Scientist: The target is the DNA breaking-rejoining protein of Acinetobacter rudis, possibly a single domain: MKKVFSTICIGIAMLSSNDICAKVIEKQISFNKGSTGSQLNDKLTGYDSIQYTLYAKADQLLSFNITSTNNLAKINIYSPGDRPGSAEALYRDSTSGDIILPKTGAYTIQIYQMRNSARRGGTVKYNLNLSVVDYD

The starting nanobody, numbered sequentially like the target, is: EVQLVESGGGLVQPGGSLRLSCAASGRTFIIYALGWFRQAPGQEREFVALIDNSDGSPDYSDSAKGRFTISRDNAKNTVYLQMNSLKPEDTGVYFCAAETIEGPYTDYWGQGTQVTVSS

Here is the predicted structure of the unmutated complex.
């Protein structure tokens, strides 16, 4: 899995930009050969988020479930071509679900924590289970 | 887009009071909550207070409880932070922040207003 870091800064020029900006941690998902699923463990602090990219085909069934410290982690899912923050989502503020995928391409699975904990700089550990299977 | 403009900072003696204002403009209908963070030199930005746009529920940090009151003027998309019993440790730049419906934490921040508490 490759990690790409991007930092989003809004309206701040006082110090180093990375001192006051939420981090968006980008990762790609690939399944082990012969596997249709993945189990991912990581953590989030404050306003940071993790964005997984998952390539999948139209009409496949995506299933997901996340567990986390005090149930604080949440998931948004976006279709190919959409990006977080400005586009409609297939799922918002969710912990589990199933969906027959509408498009072939790269999906974004975004993990973040509830705002009350994020405001306070909280740390949440999570376990994410994903599967993509053909659906007839 | 959302723009945030703060005002009301200044120099005050310990035990004094200040009232900060933050006016939101632009696509204000996307705002879930408005509030305040602060940053002292060499320190990380910390949460102070925030008010929910839907029901007006306030959320305060431990350091703000009992001394600071956040309020909102719904018609003007403006929030106020009344700061009483100010202490030197309250010194810092106070930033208005808007939490929005756009993806998690695509938040907007003002430019900041300086609050200095010094004897």
């Amino acid at each position: 899995m490759k990690k790409v870091f991007s930092t989003i800064c809004i309206g701040i020029a006082m110090l180093s930009s990375n001192d006051i900006c939420a981090k968006v941690i980008e990762k790609q998902i690939s399944f082990n050969k012969g596997s249709t699923g993945s189990q991912l463990n990581d953590k989030l602090t404050g306003y940071d988020s993790i964005q997984y990219t998952l390539y999948a085909k139209a009409d496949q069934l995506l299933s997901f479930n996340i567990t986390s410290t005090n149930n604080l982690a949440k998931i948004n899912i976006y279709s190919p071509g959409d990006r977080p923050g400005s586009a409609e989502a297939l799922y918002r503020d969710s912990t589990s679900g199933d969906i027959i995928l509408p498009k072939t391409g790269a999906y974004t699975i975004q993990i973040y924590q509830m705002r009350n904990s994020a405001r306070r700089g909280g740390t949440v550990k999570y376990n994410l289970n994903l599967s993509v299977v053909d659906y007839d | 887009e959302v723009q945030l403009v703060e005002s009301g900072g200044g120099l005050v003696q310990p035990g004094g009071s200040l009232r900060l204002s933050c006016a939101a403009s632009g696509r204000t209908f996307i705002i879930y909550a408005l509030g305040w963070f602060r940053q002292a030199p060499g320190q990380e930005r910390e949460f102070v207070a925030l008010i929910d746009n839907s029901d007006g529920s306030p959320d305060y940090s431990d350091s703000a409880k009992g001394r600071f009151t956040i309020s909102r003027d719904n018609a003007k998309n403006t929030v106020y932070l009344q700061m009483n019993s100010l202490k030197p440790e309250d010194t810092g730049v106070y930033f208005c922040a808007a939490e929005t419906i756009e993806g998690p934490y695509t938040d907007y921040w003002g430019q900041g207003t300086q609050v200095t508490v010094s004897s």

Colleague: All structures and binding outcomes here are predicted rather than measured.

Scientist: What happens if the binder changes aspartate 59 to tyrosine, glycine 103 to proline and tyrosine 105 to leucine?

Colleague: The design scores far below the start. Originally, Asp59 forms salt bridges with target Arg119 and Arg120, while Tyr105 rests against target Tyr47, Tyr112 and Ala118. The variant has no reliable placement, and no single edit can be blamed.

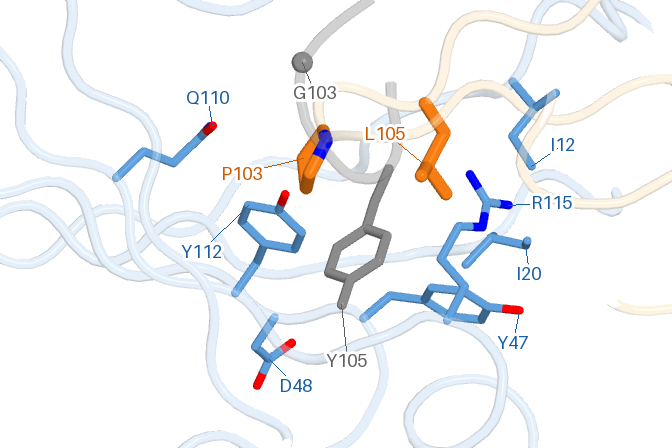
Tyrosine 105 to leucine and glycine 103 to proline, old side chains gray and new orange, with target Tyr47, Tyr112 and Arg115 in blue. Dashes in these pictures mark polar contacts in a single prediction; some don't hold up in repeat predictions, and the text doesn't count them.

Scientist: What about isoleucine 101 to glycine and glutamate 102 to tyrosine, in CDR3?

Colleague: A predicted gain, so both carry forward in the best design so far. Position 101 has no stable contact either way, and Tyr102 only grazes target Tyr112. The benefit may be indirect: the binder shifts, Gly103 gains a backbone hydrogen bond to target Asn76, and Pro104 reaches target Ser49.

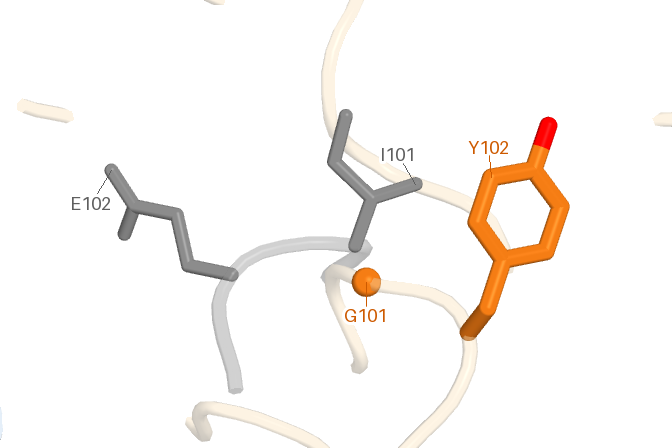
Isoleucine 101 to glycine and glutamate 102 to tyrosine, with the old binder overlaid on the new pose.

Scientist: And aspartate 52 to serine with tyrosine 105 to threonine?

Colleague: Predicted affinity decreases sharply, and the binding arrangement becomes uncertain. Asp52 has no regular partner, but Tyr105 lies against target Tyr47 and Arg115, which threonine may be too short to span.

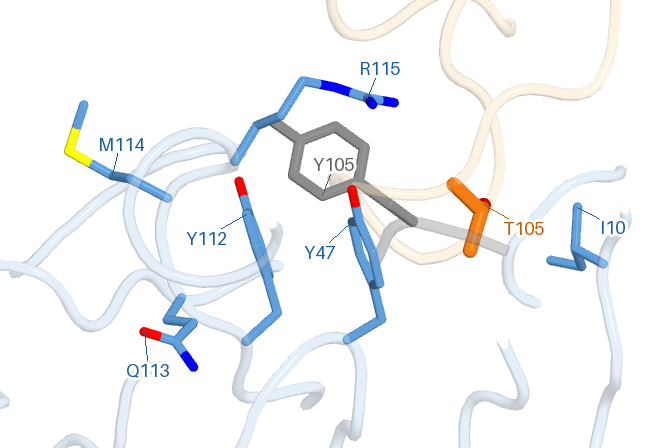
Tyrosine 105 to threonine, with target Tyr47, Tyr112 and Arg115.

Scientist: How do aspartate 59 to asparagine and glycine 103 to alanine fare?

Colleague: A large predicted loss, with no dependable pose. Asparagine removes the CDR2 charge facing target Arg119 and Arg120, while alanine may restrict the backbone that bonds to target Asn76. Either could be responsible.

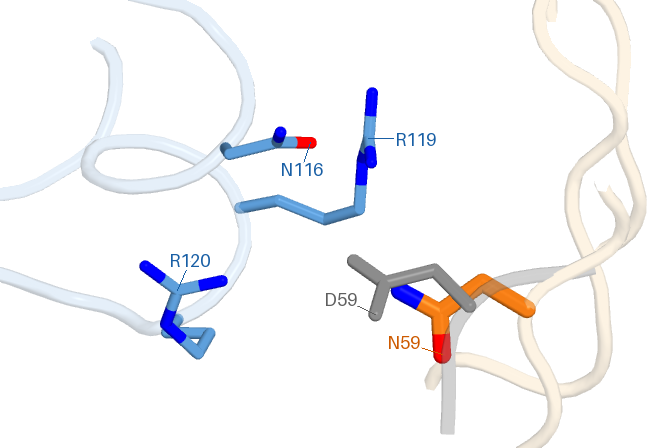
Aspartate 59 to asparagine, with target Asn116, Arg119 and Arg120.

Scientist: Take leucine 50 to glutamate, tyrosine 105 to glutamate and aspartate 107 to alanine.

Colleague: That scores below the best design so far. In a different pose, Glu50 makes a salt bridge to target Arg119, where leucine packed. This apparently cannot offset the other changes, including the loss of Tyr105's packing: Glu105 merely brushes target Ile10.

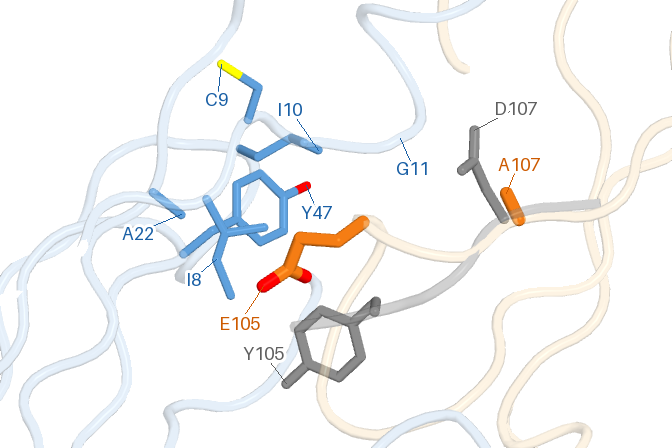
Tyrosine 105 to glutamate and aspartate 107 to alanine, overlaid in the new pose with target Ile10 and Tyr47.

Scientist: What do alanine 33 to aspartate and glutamate 99 to glutamine do?

Colleague: They are predicted to destabilize the complex greatly, leaving its geometry unresolved. Glu99 hydrogen-bonds to target Tyr47 and pairs with target Arg119, a salt bridge glutamine cannot make. Ala33 in CDR1 lies near that arginine, but an acid there seems no substitute.

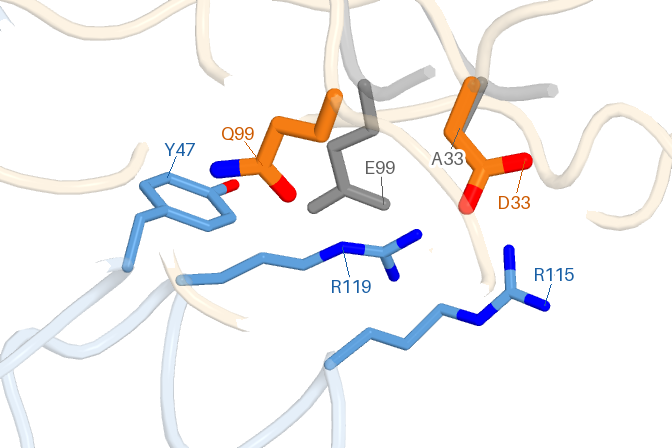
Alanine 33 to aspartate and glutamate 99 to glutamine, overlaid in the earlier pose with target Tyr47, Arg115 and Arg119.

Scientist: And tyrosine 105 to aspartate alone?

Colleague: It is predicted to diminish binding greatly. Tyrosine's packing against target Tyr47 and Arg115 disappears as the binder shifts. Aspartate instead hydrogen-bonds to target Gln51 and Gln110, which appears a poor exchange for the ring's broad surface.

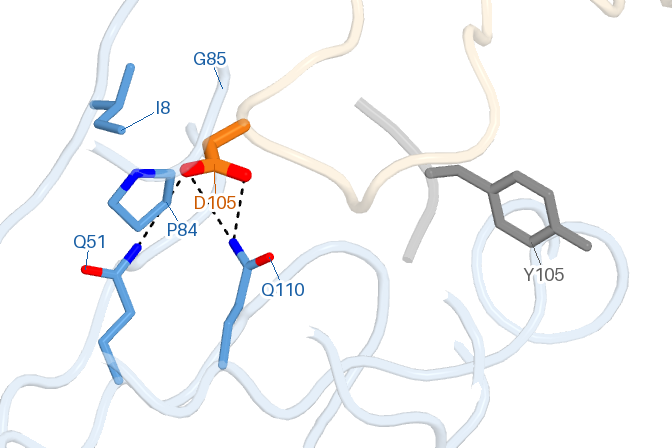
Tyrosine 105 to aspartate, overlaid in the new pose with target Gln51, Pro84 and Gln110.

Scientist: How about proline 104 to isoleucine, threonine 106 to serine and tyrosine 108 to glutamate?

Colleague: The predicted loss is large, and no trustworthy pose emerges. Pro104 sits against target Ser49, Gln110 and Tyr112, and Tyr108 against target Ile8 and Ile10. Losing proline's rigidity could hurt, as could putting charge beside those isoleucines.

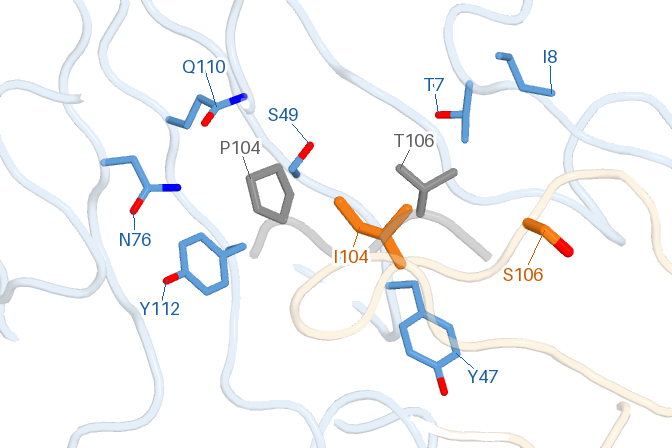
Proline 104 to isoleucine and threonine 106 to serine, overlaid in the earlier pose with target Ser49, Gln110 and Tyr112.

Scientist: Consider aspartate 59 to tyrosine, glycine 103 to glutamate and proline 104 to alanine.

Colleague: The design scores far below the best design so far and cannot be placed reliably. It removes Asp59's charge along with a glycine-proline pair that plausibly shapes CDR3 against the target's strands.

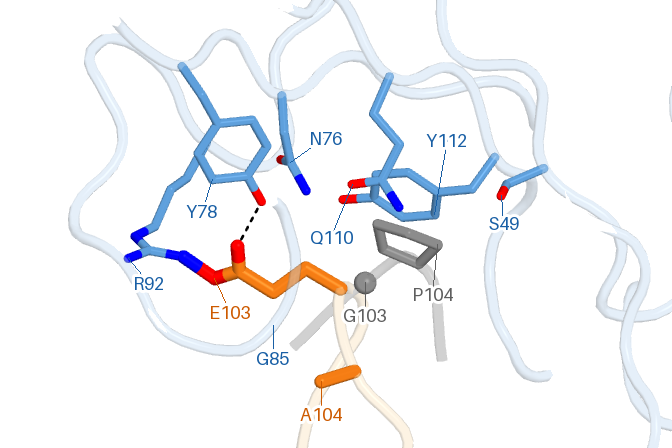
Glycine 103 to glutamate and proline 104 to alanine, with target Asn76, Gln110 and Tyr112.

Scientist: What follows from leucine 50 to arginine, glutamate 99 to threonine and threonine 106 to tryptophan?

Colleague: Predicted affinity decreases steeply. Leu50 and Glu99 both contact target Arg119, so adding positive charge while removing an acid may repel it. Without a credible pose, that remains conjecture.

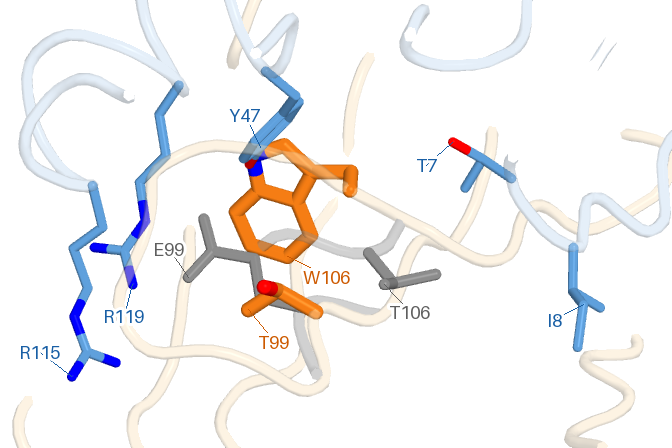
Glutamate 99 to threonine and threonine 106 to tryptophan, overlaid in the earlier pose with target Tyr47, Arg115 and Arg119.

Scientist: And aspartate 107 to tyrosine?

Colleague: A predicted loss. Aspartate only skims the target, whereas tyrosine packs against target Ile20 and Tyr47 and hydrogen-bonds to the latter. However, the binder moves and Glu99 loses its hold on that same Tyr47, which may outweigh the additions.

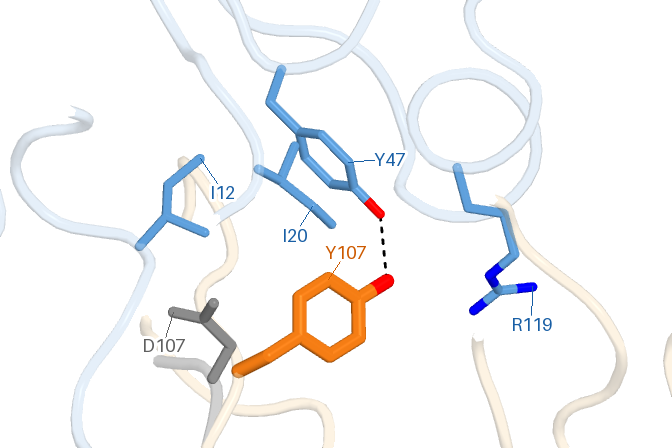
Aspartate 107 to tyrosine, overlaid in the new pose with target Ile12, Ile20 and Tyr47.

Scientist: What about proline 104 to isoleucine with tyrosine 105 to lysine?

Colleague: Together they are predicted to destabilize the complex severely. Position 104 leaves target Ser49, Gln110 and Tyr112 for Ile8, and Lys105 finds no lasting partner. Lysine probably suits the site beside target Arg115 poorly.

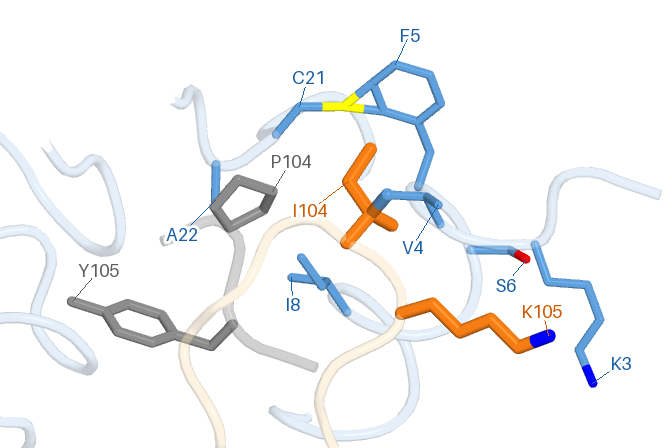
Proline 104 to isoleucine and tyrosine 105 to lysine, overlaid in the new pose with target Phe5, Ser6 and Ile8.

Scientist: And aspartate 107 to valine?

Colleague: This is predicted to boost binding, and it joins the best design so far. With a shift in pose, aspartate's glancing contacts give way to packing against target Tyr47. A compact hydrophobic group seems to fit there better than an acid or a bulky ring.

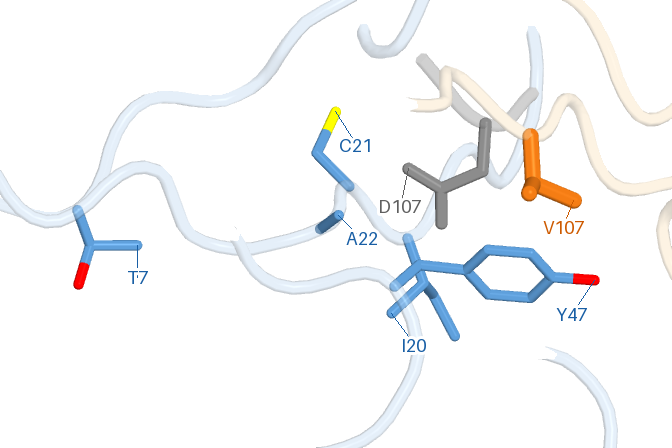
Aspartate 107 to valine, with target Ile20 and Tyr47.

Scientist: How do phenylalanine 29 to serine and glycine 103 to leucine compare?

Colleague: They score below the valine design. Position 29 has no persistent contact before or after. Leu103 lacks glycine's backbone bond to target Asn76 and hardly reaches target Pro84, Gly85 and Gln110, suggesting its bulk displaces the loop.

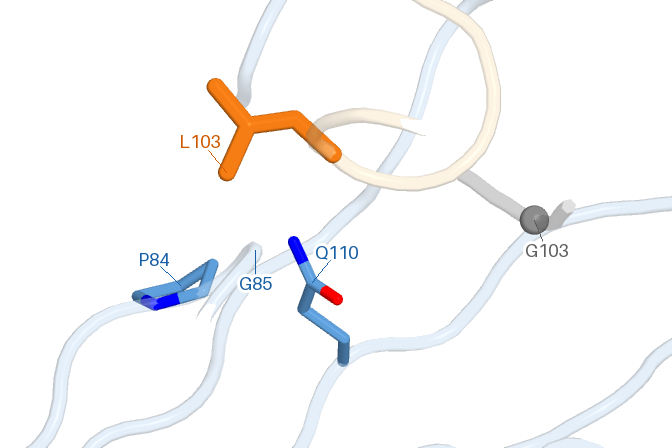
Glycine 103 to leucine, overlaid in the new pose with target Pro84, Gly85 and Gln110.

Scientist: Take aspartate 59 to serine and tyrosine 108 to threonine.

Colleague: A large predicted loss. Ser59 offers a hydrogen bond to target Arg120 in place of salt bridges to Arg119 and Arg120. Neither residue at 108 engages the target steadily here, so the missing charge is the likelier cause, though it isn't isolated.

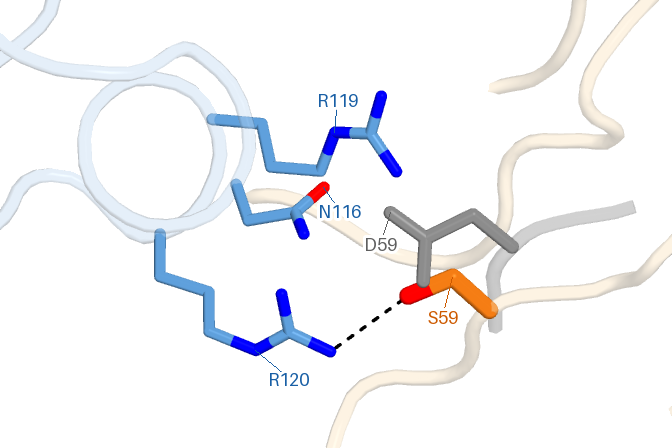
Aspartate 59 to serine, with target Asn116, Arg119 and Arg120.

Scientist: What of glycine 101 to tryptophan and tyrosine 105 to glutamine?

Colleague: Predicted affinity decreases. Gly101 by now has a backbone bond to target Arg115, which tryptophan only grazes. Gln105 hydrogen-bonds to target Gln110 and still touches Tyr112, but gives up tyrosine's packing against target Tyr47, Arg115 and Ala118. Both edits may contribute.

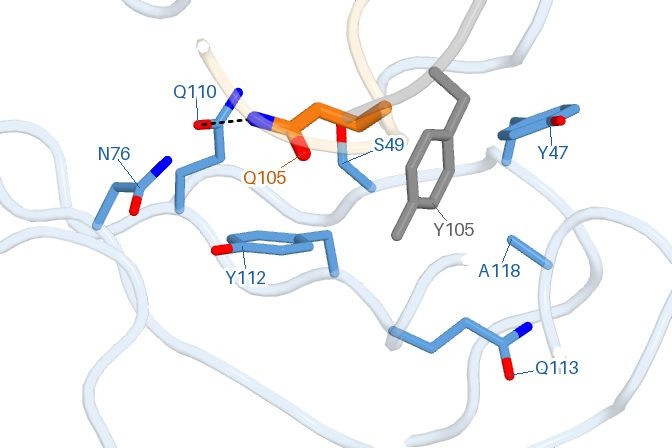
Tyrosine 105 to glutamine, with target Tyr47, Gln110 and Tyr112.

Scientist: And threonine 28 to isoleucine, phenylalanine 29 to serine and leucine 34 to isoleucine, in CDR1?

Colleague: Predicted affinity increases, and all three are kept. The pose shifts, but none of these positions consistently touches the target before or after, so the contacts don't explain the gain.

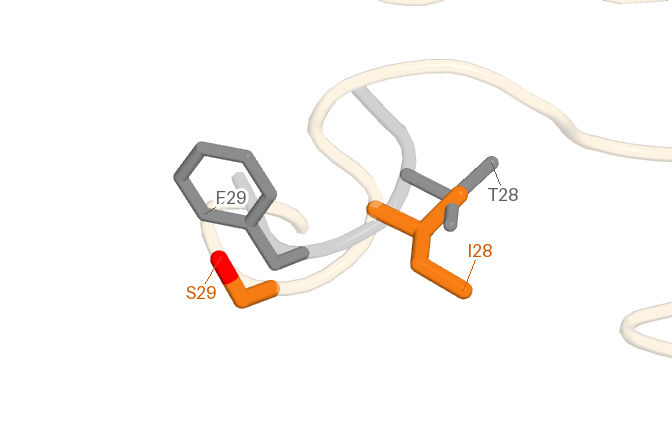
Threonine 28 to isoleucine and phenylalanine 29 to serine, with no target residue close enough to draw.

Scientist: Which design is best overall?

Colleague: That one, which scores far above the start. It carries Ile28, Ser29, Ile34, Gly101, Tyr102 and Val107: EVQLVESGGGLVQPGGSLRLSCAASGRISIIYAIGWFRQAPGQEREFVALIDNSDGSPDYSDSAKGRFTISRDNAKNTVYLQMNSLKPEDTGVYFCAAETGYGPYTVYWGQGTQVTVSS

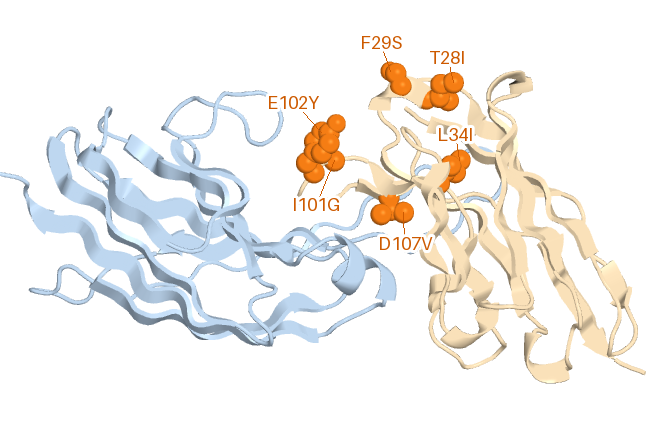
The final complex, target pale blue and binder pale orange, with side chains that differ from the start as orange spheres.

Scientist: So what does this target want from a binder?

Colleague: The predictions favor acids facing its arginine-rich helix: binder Asp59 for target Arg119 and Arg120, and binder Glu99 for target Arg115 and Arg119, with the binder's Phe47 and Leu50 packing alongside.

In CDR3, they favor glycines at 101 and 103 making backbone hydrogen bonds, proline at 104 against the target's strands, tyrosine at 105 for broad packing and bonds to the target backbone, and compact, hydrophobic valine at 107 against target Tyr47.

They disfavor neutralizing the acids, enlarging the glycines, replacing Pro104 or Tyr105, and putting tyrosine at 107. The evidence is most direct at 105 and 107, the only positions edited alone. At both, a new hydrogen bond can accompany a predicted loss when established contacts give way.